# Nanobody edits against an Acetobacter LprI-domain protein

Target, a lysozyme inhibitor LprI N-terminal domain-containing protein from Acetobacter: MSAILEDRPASFPGLATSHNHPAAISSRIGLLRAQNEILLQHAEALERYREACAASENPEGASAWHRLANLARNEAHWFSFRADVLEDSAKHILEPKKCA

Starting nanobody (VHH): EVQLVESGGGLVQAGGFLRLSCELRGSITRLGAMAWFRQAPGKEREFVAGMAGNKSYAEFVKGRFTISRDNAKSTVYLQMSSLKPEDTAIYFCARLIDESSPFFSPDSLYWGRGTQVTVSS

Here is the predicted structure of the unmutated complex.
């Protein structure tokens, strides 16, 4: 495990001042959603290679491309989960309460 | 200040089952969004399952593993069944840091130390 995520913001002035700012949170959600979409598009492309292998009677090749597509989908699930969690958590920060 | 304590790993034969537990201790005991990851030797750590309001699973484990929680015990579980030798890995519990925390970082997780799962053929 080459990277251990820190549970504290960076100590440099100016780098951490916008973590809870609504625009910064919205940007993080957008990035996570974009990563999810890119990985799903990648998985779709890999499935086209799988289909080509199946059409040319190459089941070992088809199986290999299918495994790679599944890896991309597994990563996409992680980004989607993070995006959903951040979006749900941010509702109480981004949306003022109407009655206390 | 936040601690994640995994337990329930061990050696099991293929086709068997295990239940992993992850207790959240310390200054924060509200579970929030919790996830399980695993890392086999020579491989990168990979997402297994996550839970907040809803449950999410990686493609390779859906149908065989179930994530659940007991909020009163500040504990999240991973019930594993139909175990295969390729499920052999160190399983890590993680808690996503939310934006209401003074230590918020959008890329940061609290990590447990992990629990070993070994599935023999």
């Amino acid at each position: 495990m080459s990277a251990i995520l820190e549970d504290r913001p960076a100590s440099f002035p100016g780098l951490a001042t916008s973590h809870n700012h609504p625009a910064a949170i919205s940007s993080r959600i957008g990035l996570l959603r974009a990563q999810n979409e890119i990985l799903l598009q990648h998985a779709e492309a890999l499935e086209r290679y799988r289909e080509a292998c199946a059409a040319s009677e190459n089941p070992e090749g088809a199986s290999a491309w299918h495994r790679l597509a599944n890896l991309a989908r597994n990563e996409a699930h992680w980004f989607s989960f993070r995006a959903d969690v951040l979006e749900d958590s941010a509702k109480h920060i981004l949306e003022p309460k109407k009655c206390a | 200040e936040v601690q994640l304590v995994e337990s329930g790993g061990g050696l099991v034969q293929a086709g068997g089952f295990l239940r992993l537990s992850c207790e959240l201790r310390g200054s924060i005991t509200r579970l929030g969004a919790m996830a399980w990851f695993r890392q086999a030797p020579g491989k990168e750590r990979e997402f297994v399952a996550g839970m907040a309001g809803n449950k999410s699973y990686a493609e390779f484990v859906k149908g065989r593993f179930t994530i659940s929680r007991d909020n009163a015990k500040s504990t999240v579980y991973l019930q594993m069944s139909s175990l295969k030798p390729e499920d052999t890995a160190i399983y890590f519990c993680a808690r996503l840091i939310d934006e209401s925390s003074p230590f918020f970082s959008p890329d940061s997780l609290y990590w447990g130390r992990g629990t070993q799962v070994t599935v023999s053929s």

The site is mainly a helical stretch of the target, from Leu71 to Ile93. Initially, binder Phe37, Phe47 and Leu109 cover target Trp78, Phe47 and Ser56 meet Phe81, and Ala33 and Leu96 rest on Val85. Residues are numbered sequentially, without an antibody scheme, and all edits are to the binder. Every structure and outcome here is computed, and none has been measured.

## Ser100Thr/Pro106Trp

Predicted engagement of the target by Ser100Thr/Pro106Trp stays about level. In CDR3, Thr100 reaches target Ser89 and Ile93, where serine had no stable contact, but Trp106 gives up proline's faint touch on Arg82. Binder Glu59 also loses its hydrogen bond to target His77. Neither edit is kept.

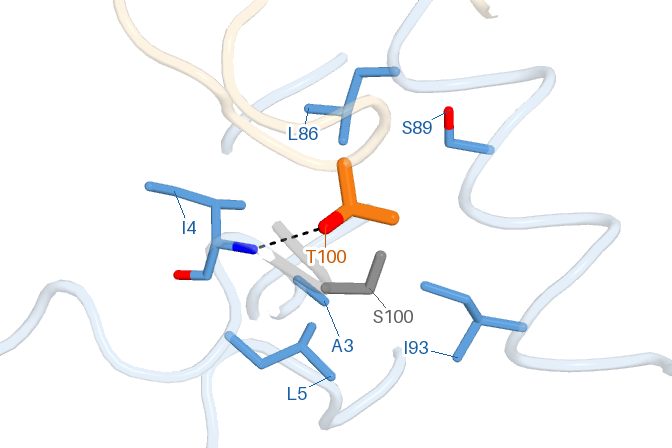
Ser100Thr near target Ser89 and Ile93, with the old binder overlaid on the new pose (old side chain gray, new orange, target blue). In every panel, a dashed line is a polar contact in that particular model; the text goes by what most predictions agree on, which may be fewer bonds.

## Ser56His

Ser56His looks like a wash in the model. This CDR2 histidine retains target Phe81, adds Ser80 and hydrogen-bonds to Asp84. However, CDR3 loses contacts with target Leu86 and Trp78 as the pose moves, which may cancel the gain. Serine stays.

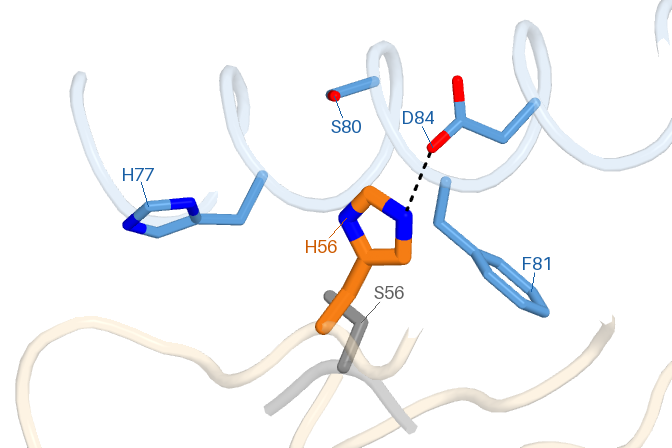
Ser56His with target Ser80, Phe81 and Asp84.

## Glu99Pro/Ser100Tyr/Pro102Phe/Phe103Thr

Glu99Pro/Ser100Tyr/Pro102Phe/Phe103Thr alters CDR3, and the predicted grip tightens. Tyr100 lies against target Ile25, Leu86, Ser89 and Ala90, with hydrogen bonds to Arg28 and the Ser89 backbone. Phe102 gains Arg28, Pro99 maintains the Ser89 contact, and Thr103 only grazes Arg82. Tyrosine's combination of ring and polar tip plausibly helps, though no edit is isolated. This becomes the current lead.

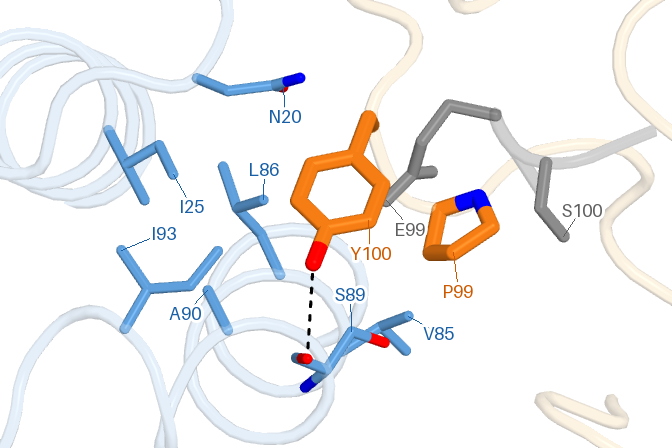
Ser100Tyr and Glu99Pro near target Ile25, Leu86 and Ser89, with the old binder overlaid on the new pose.

## Ala52Pro/Leu96Ile

Modelled engagement by Ala52Pro/Leu96Ile is essentially unchanged. Pro52 in CDR2 firms up alanine's marginal contacts with target Phe81 and Val85 and adds Asp88. Ile96 in CDR3 trades Arg82 and Val85 for Phe81. Packing seems merely redistributed, and the current lead stands.

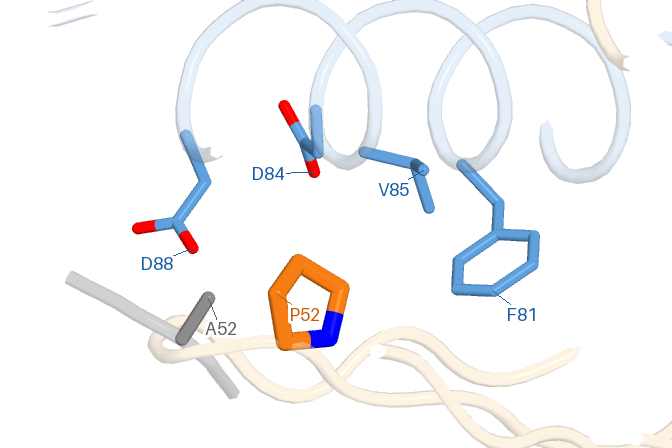
Ala52Pro with target Phe81, Val85 and Asp88.

## Tyr57Phe/Ala58Leu/Tyr100Trp/Ser101Gly

Tyr57Phe/Ala58Leu/Tyr100Trp/Ser101Gly looks like a step backward in the predictions. Phe57 gains target Phe81 and Asp84, while Leu58 finds no partner. Trp100 slides toward Asn20 and Ile93, dropping both of tyrosine's hydrogen bonds, and Gly101 loses a backbone bond to Arg82. Binder Glu59's salt bridge with target Arg73 also breaks. These polar losses may outweigh the new packing, and the edits are discarded.

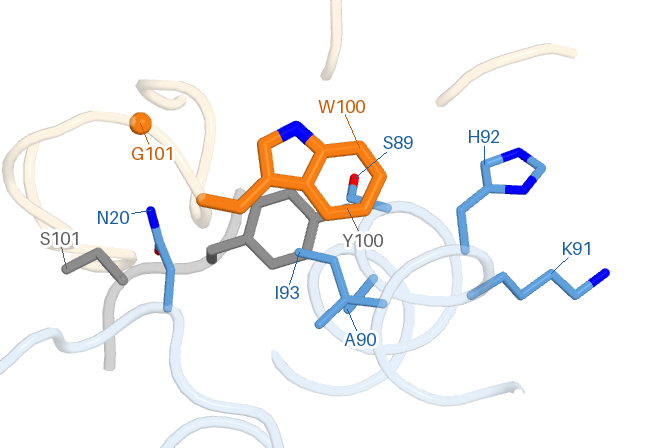
Tyr100Trp and Ser101Gly near target Asn20, Ser89 and Ile93.

## Gly50Phe

Gly50Phe alters CDR2, and the predicted grip loosens sharply. Glycine only skims target Phe81, and with phenylalanine the binder cannot be placed reliably. A purely nonpolar ring may sit poorly near target Asp84, but no dependable contacts confirm this. Glycine stays.

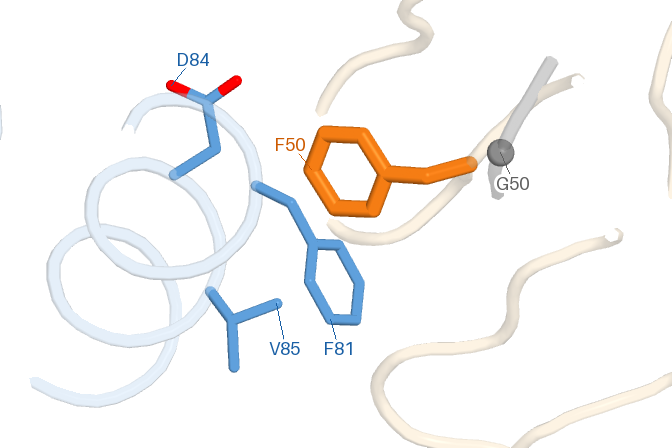
Gly50Phe with target Phe81, Asp84 and Val85.

## Gly50Ser/Tyr57Leu/Tyr100Thr/Thr103Asp

Computed engagement by Gly50Ser/Tyr57Leu/Tyr100Thr/Thr103Asp falls steeply, leaving no trustworthy pose. Binder positions 50, 57 and 103 had only slight contacts, whereas Tyr100 bridged target Ile25 and Ser89. Shortening it is a plausible cause, though the four edits cannot be separated. None is kept.

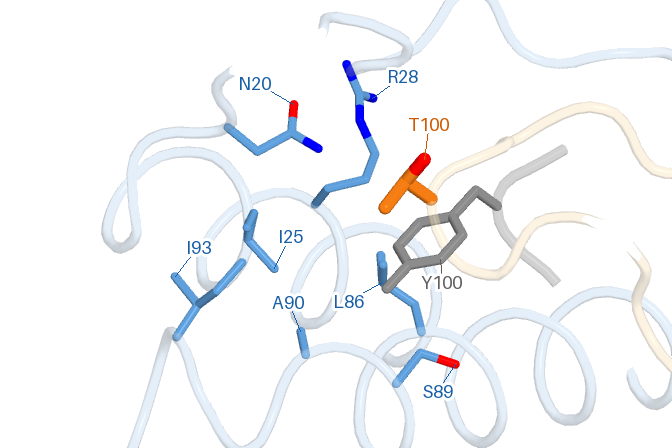
Tyr100Thr with target Ile25, Arg28, Leu86 and Ser89.

## Ala33Ile/Phe104Trp

Ala33Ile/Phe104Trp looks like a long step backward in the model, and its placement is uncertain. Ala33 in CDR1 already sits against target Val85, so a branched replacement may crowd it. Phe104 had no regular partner. The current lead stands.

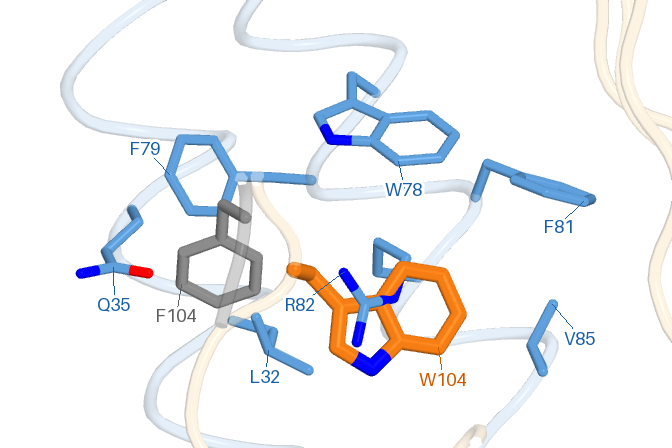
Phe104Trp near target Leu32, Trp78 and Arg82, with the variant overlaid on the earlier pose.

## Phe102Ile/Phe104Trp

Phe102Ile/Phe104Trp alters CDR3 and leaves the predicted grip much as it was. Ile102 leaves target Arg28 for His19, while Trp104 takes up Arg28, Leu32 and Arg82. Tryptophan is tolerated here, pointing to Ala33Ile as the likelier problem in the previous step. Neither edit is adopted.

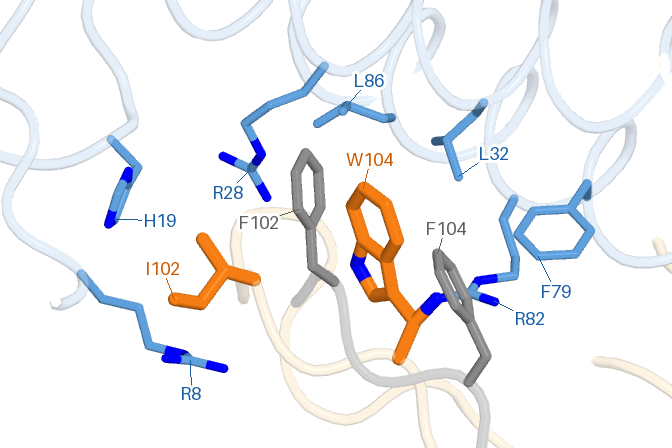
Phe104Trp and Phe102Ile with target His19, Arg28, Leu32 and Arg82.

## Asn54Arg/Phe104Arg

Engagement by Asn54Arg/Phe104Arg is predicted to intensify. Where CDR2's Asn54 had no lasting contact, arginine forms salt bridges with target Asp84, Glu87 and Asp88, despite the like charge of nearby Arg33. Position 104 remains unengaged. Charge matching at the acidic patch is the likely explanation, though untested alone. Both edits enter the current lead.

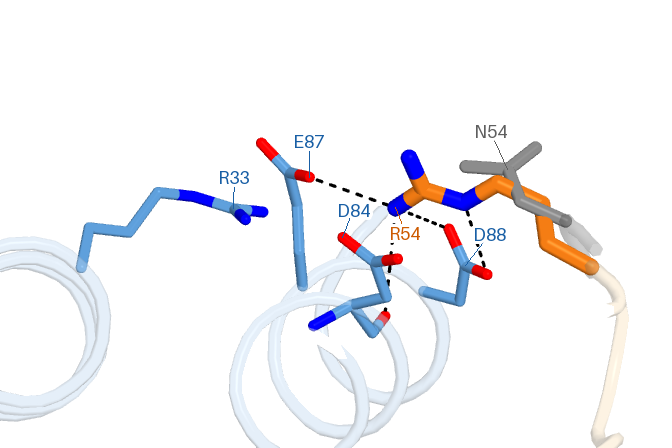
Asn54Arg with target Arg33, Asp84, Glu87 and Asp88.

## Leu96Val

Leu96Val looks like an improvement in the model. Leucine by now only brushes target Val85, whereas valine sits against Phe81. The binder repositions: Ala35 gains target Phe81, Ala52 gains Val85, and Phe102 moves from Arg28 to Trp78, although Arg54 loses Asp88. The shorter side chain may let its neighbours seat better on the helix. Val96 is carried forward.

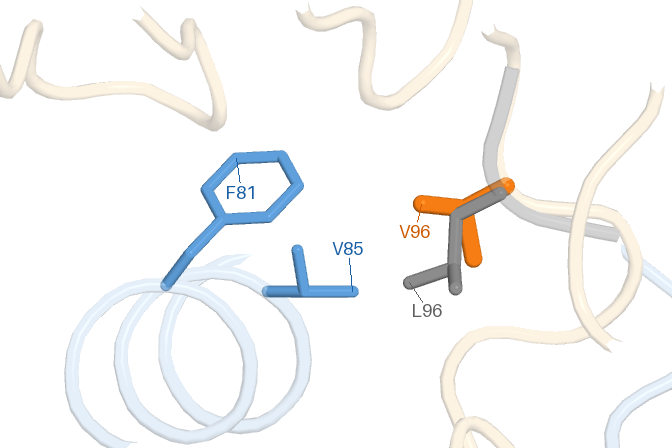
Leu96Val with target Phe81 and Val85, with the old binder overlaid on the new pose.

## Asp98Glu/Phe102Leu

Asp98Glu/Phe102Leu alters CDR3, and the predicted grip loosens. The longer Glu98 gains salt bridges with target Arg28 and Arg82. But Leu102 retreats to Arg28, abandoning phenylalanine's contacts with Trp78, Phe81, Arg82 and Val85. Binder Arg104 also loses a recently acquired bridge to target Glu75. The new charge pairs apparently cannot compensate, and both edits are dropped.

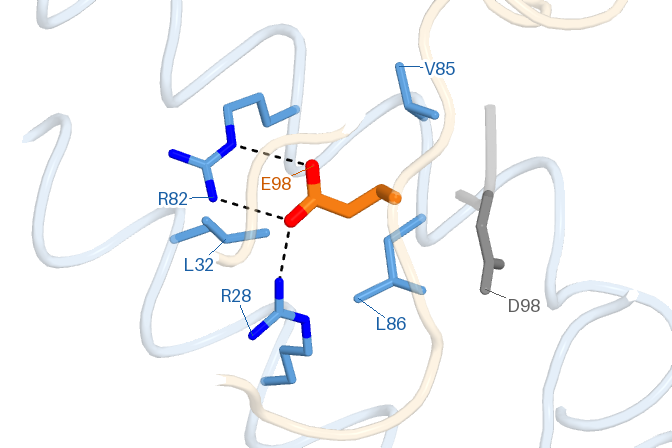
Asp98Glu with target Arg28 and Arg82, with the old binder overlaid on the new pose.

## Ser56Ile/Ile97Thr/Tyr100Trp/Arg104Tyr

Modelled engagement by Ser56Ile/Ile97Thr/Tyr100Trp/Arg104Tyr wanes. Ile56 settles on target His77 and Phe81, while Thr97 loses a marginal touch on Asp7. Trp100 swings toward Leu15 and His19, again without tyrosine's hydrogen bonds, and Tyr104 exchanges Glu75 and Trp78 for Arg28. Losing these CDR3 anchors may explain the decline. The current lead stands.

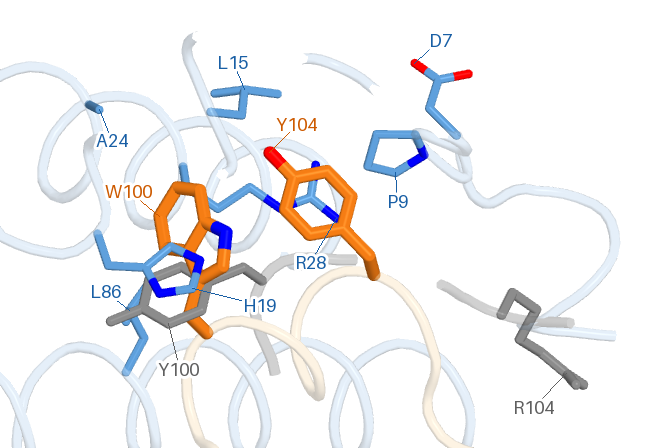
Tyr100Trp and Arg104Tyr with target Leu15, His19 and Arg28.

## Gly50Pro/Pro99Phe

Gly50Pro/Pro99Phe looks like a major setback in the predictions. Pro50 meets target Phe81 more fully, and Phe99 adds Val85 to its Ser89 contact. Yet binder Arg54 loses its bridges to Asp84 and Glu87, and Tyr100 its bond to Ser89. Moving prolines may disturb the loops presenting those residues. Neither edit is kept.

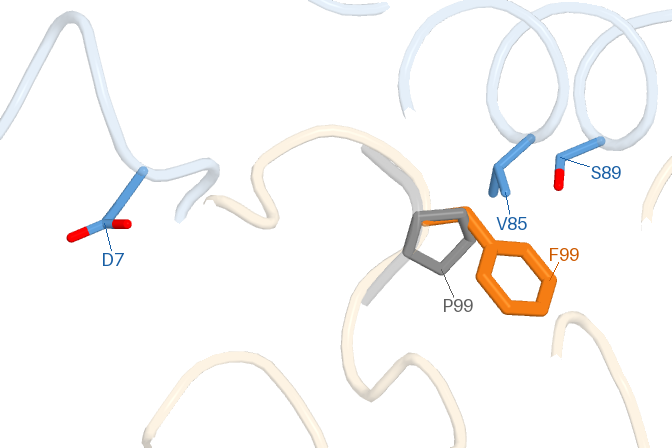
Pro99Phe with target Val85 and Ser89.

## Gly50Tyr/Phe102Met

Gly50Tyr/Phe102Met alters CDR2 and CDR3, and the predicted grip tightens. Tyr50 lies against target Ser80, Phe81 and Asp84, hydrogen-bonding to Ser80, Asp84 and the helix backbone. Flexible Met102 preserves phenylalanine's packing from Trp78 to Val85, though not its backbone bond to Arg82. Tyrosine's hydroxyl may explain the contrast with Gly50Phe, but the surrounding sequence also differs. Both edits join the current lead.

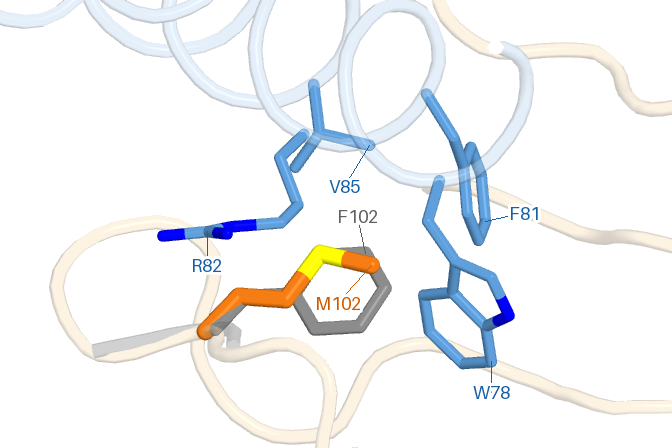
Phe102Met with target Trp78, Phe81, Arg82 and Val85.

## Tyr100Arg/Leu109Ile

Predicted engagement by Tyr100Arg/Leu109Ile drops sharply, and no reliable pose emerges. Arginine replaces the ring lodged against target Ile25 and Leu86 and could be repelled by Arg28. Isoleucine reshapes a side chain that covered Trp78. Either could be responsible, and both are discarded.

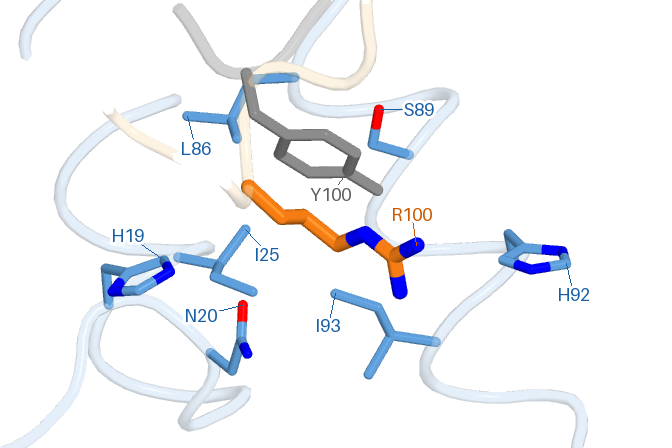
Tyr100Arg with target Ile25, Leu86 and Ser89.

## The resulting design

The best design overall carries Gly50Tyr/Asn54Arg/Leu96Val/Glu99Pro/Ser100Tyr/Pro102Met/Phe103Thr/Phe104Arg. It is predicted to bind far better than the start, with a confidently modelled interface.

Final sequence: EVQLVESGGGLVQAGGFLRLSCELRGSITRLGAMAWFRQAPGKEREFVAYMAGRKSYAEFVKGRFTISRDNAKSTVYLQMSSLKPEDTAIYFCARVIDPYSMTRSPDSLYWGRGTQVTVSS

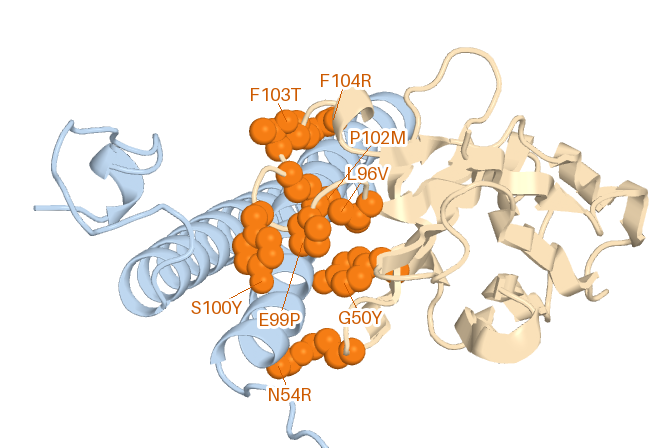
The final complex, with the target pale blue, the binder pale orange and side chains differing from the start as orange spheres.

## What the predictions favor

The target's Trp78, Phe81 and Val85 call for close nonpolar cover. Binder Phe37, Phe47, Leu109 and Met102 supply the larger surfaces, while Ala33, Ala35 and Val96 provide compact ones.

Around that core, the predictions favor tyrosines that both pack and hydrogen-bond: binder Tyr50 at target Ser80 and Asp84, and Tyr100 between Ile25, Leu86 and Ser89. Positive charge suits the acidic edges, with binder Arg54 facing Asp84 and Glu87, and Arg104 facing Glu75.

They disfavor phenylalanine at binder position 50 and, less certainly because the edits came in combinations, serine or proline there, extra bulk at 33, and replacement of Tyr100. New contacts tend not to pay when they displace the existing helix packing, hydrogen bonds or salt bridges.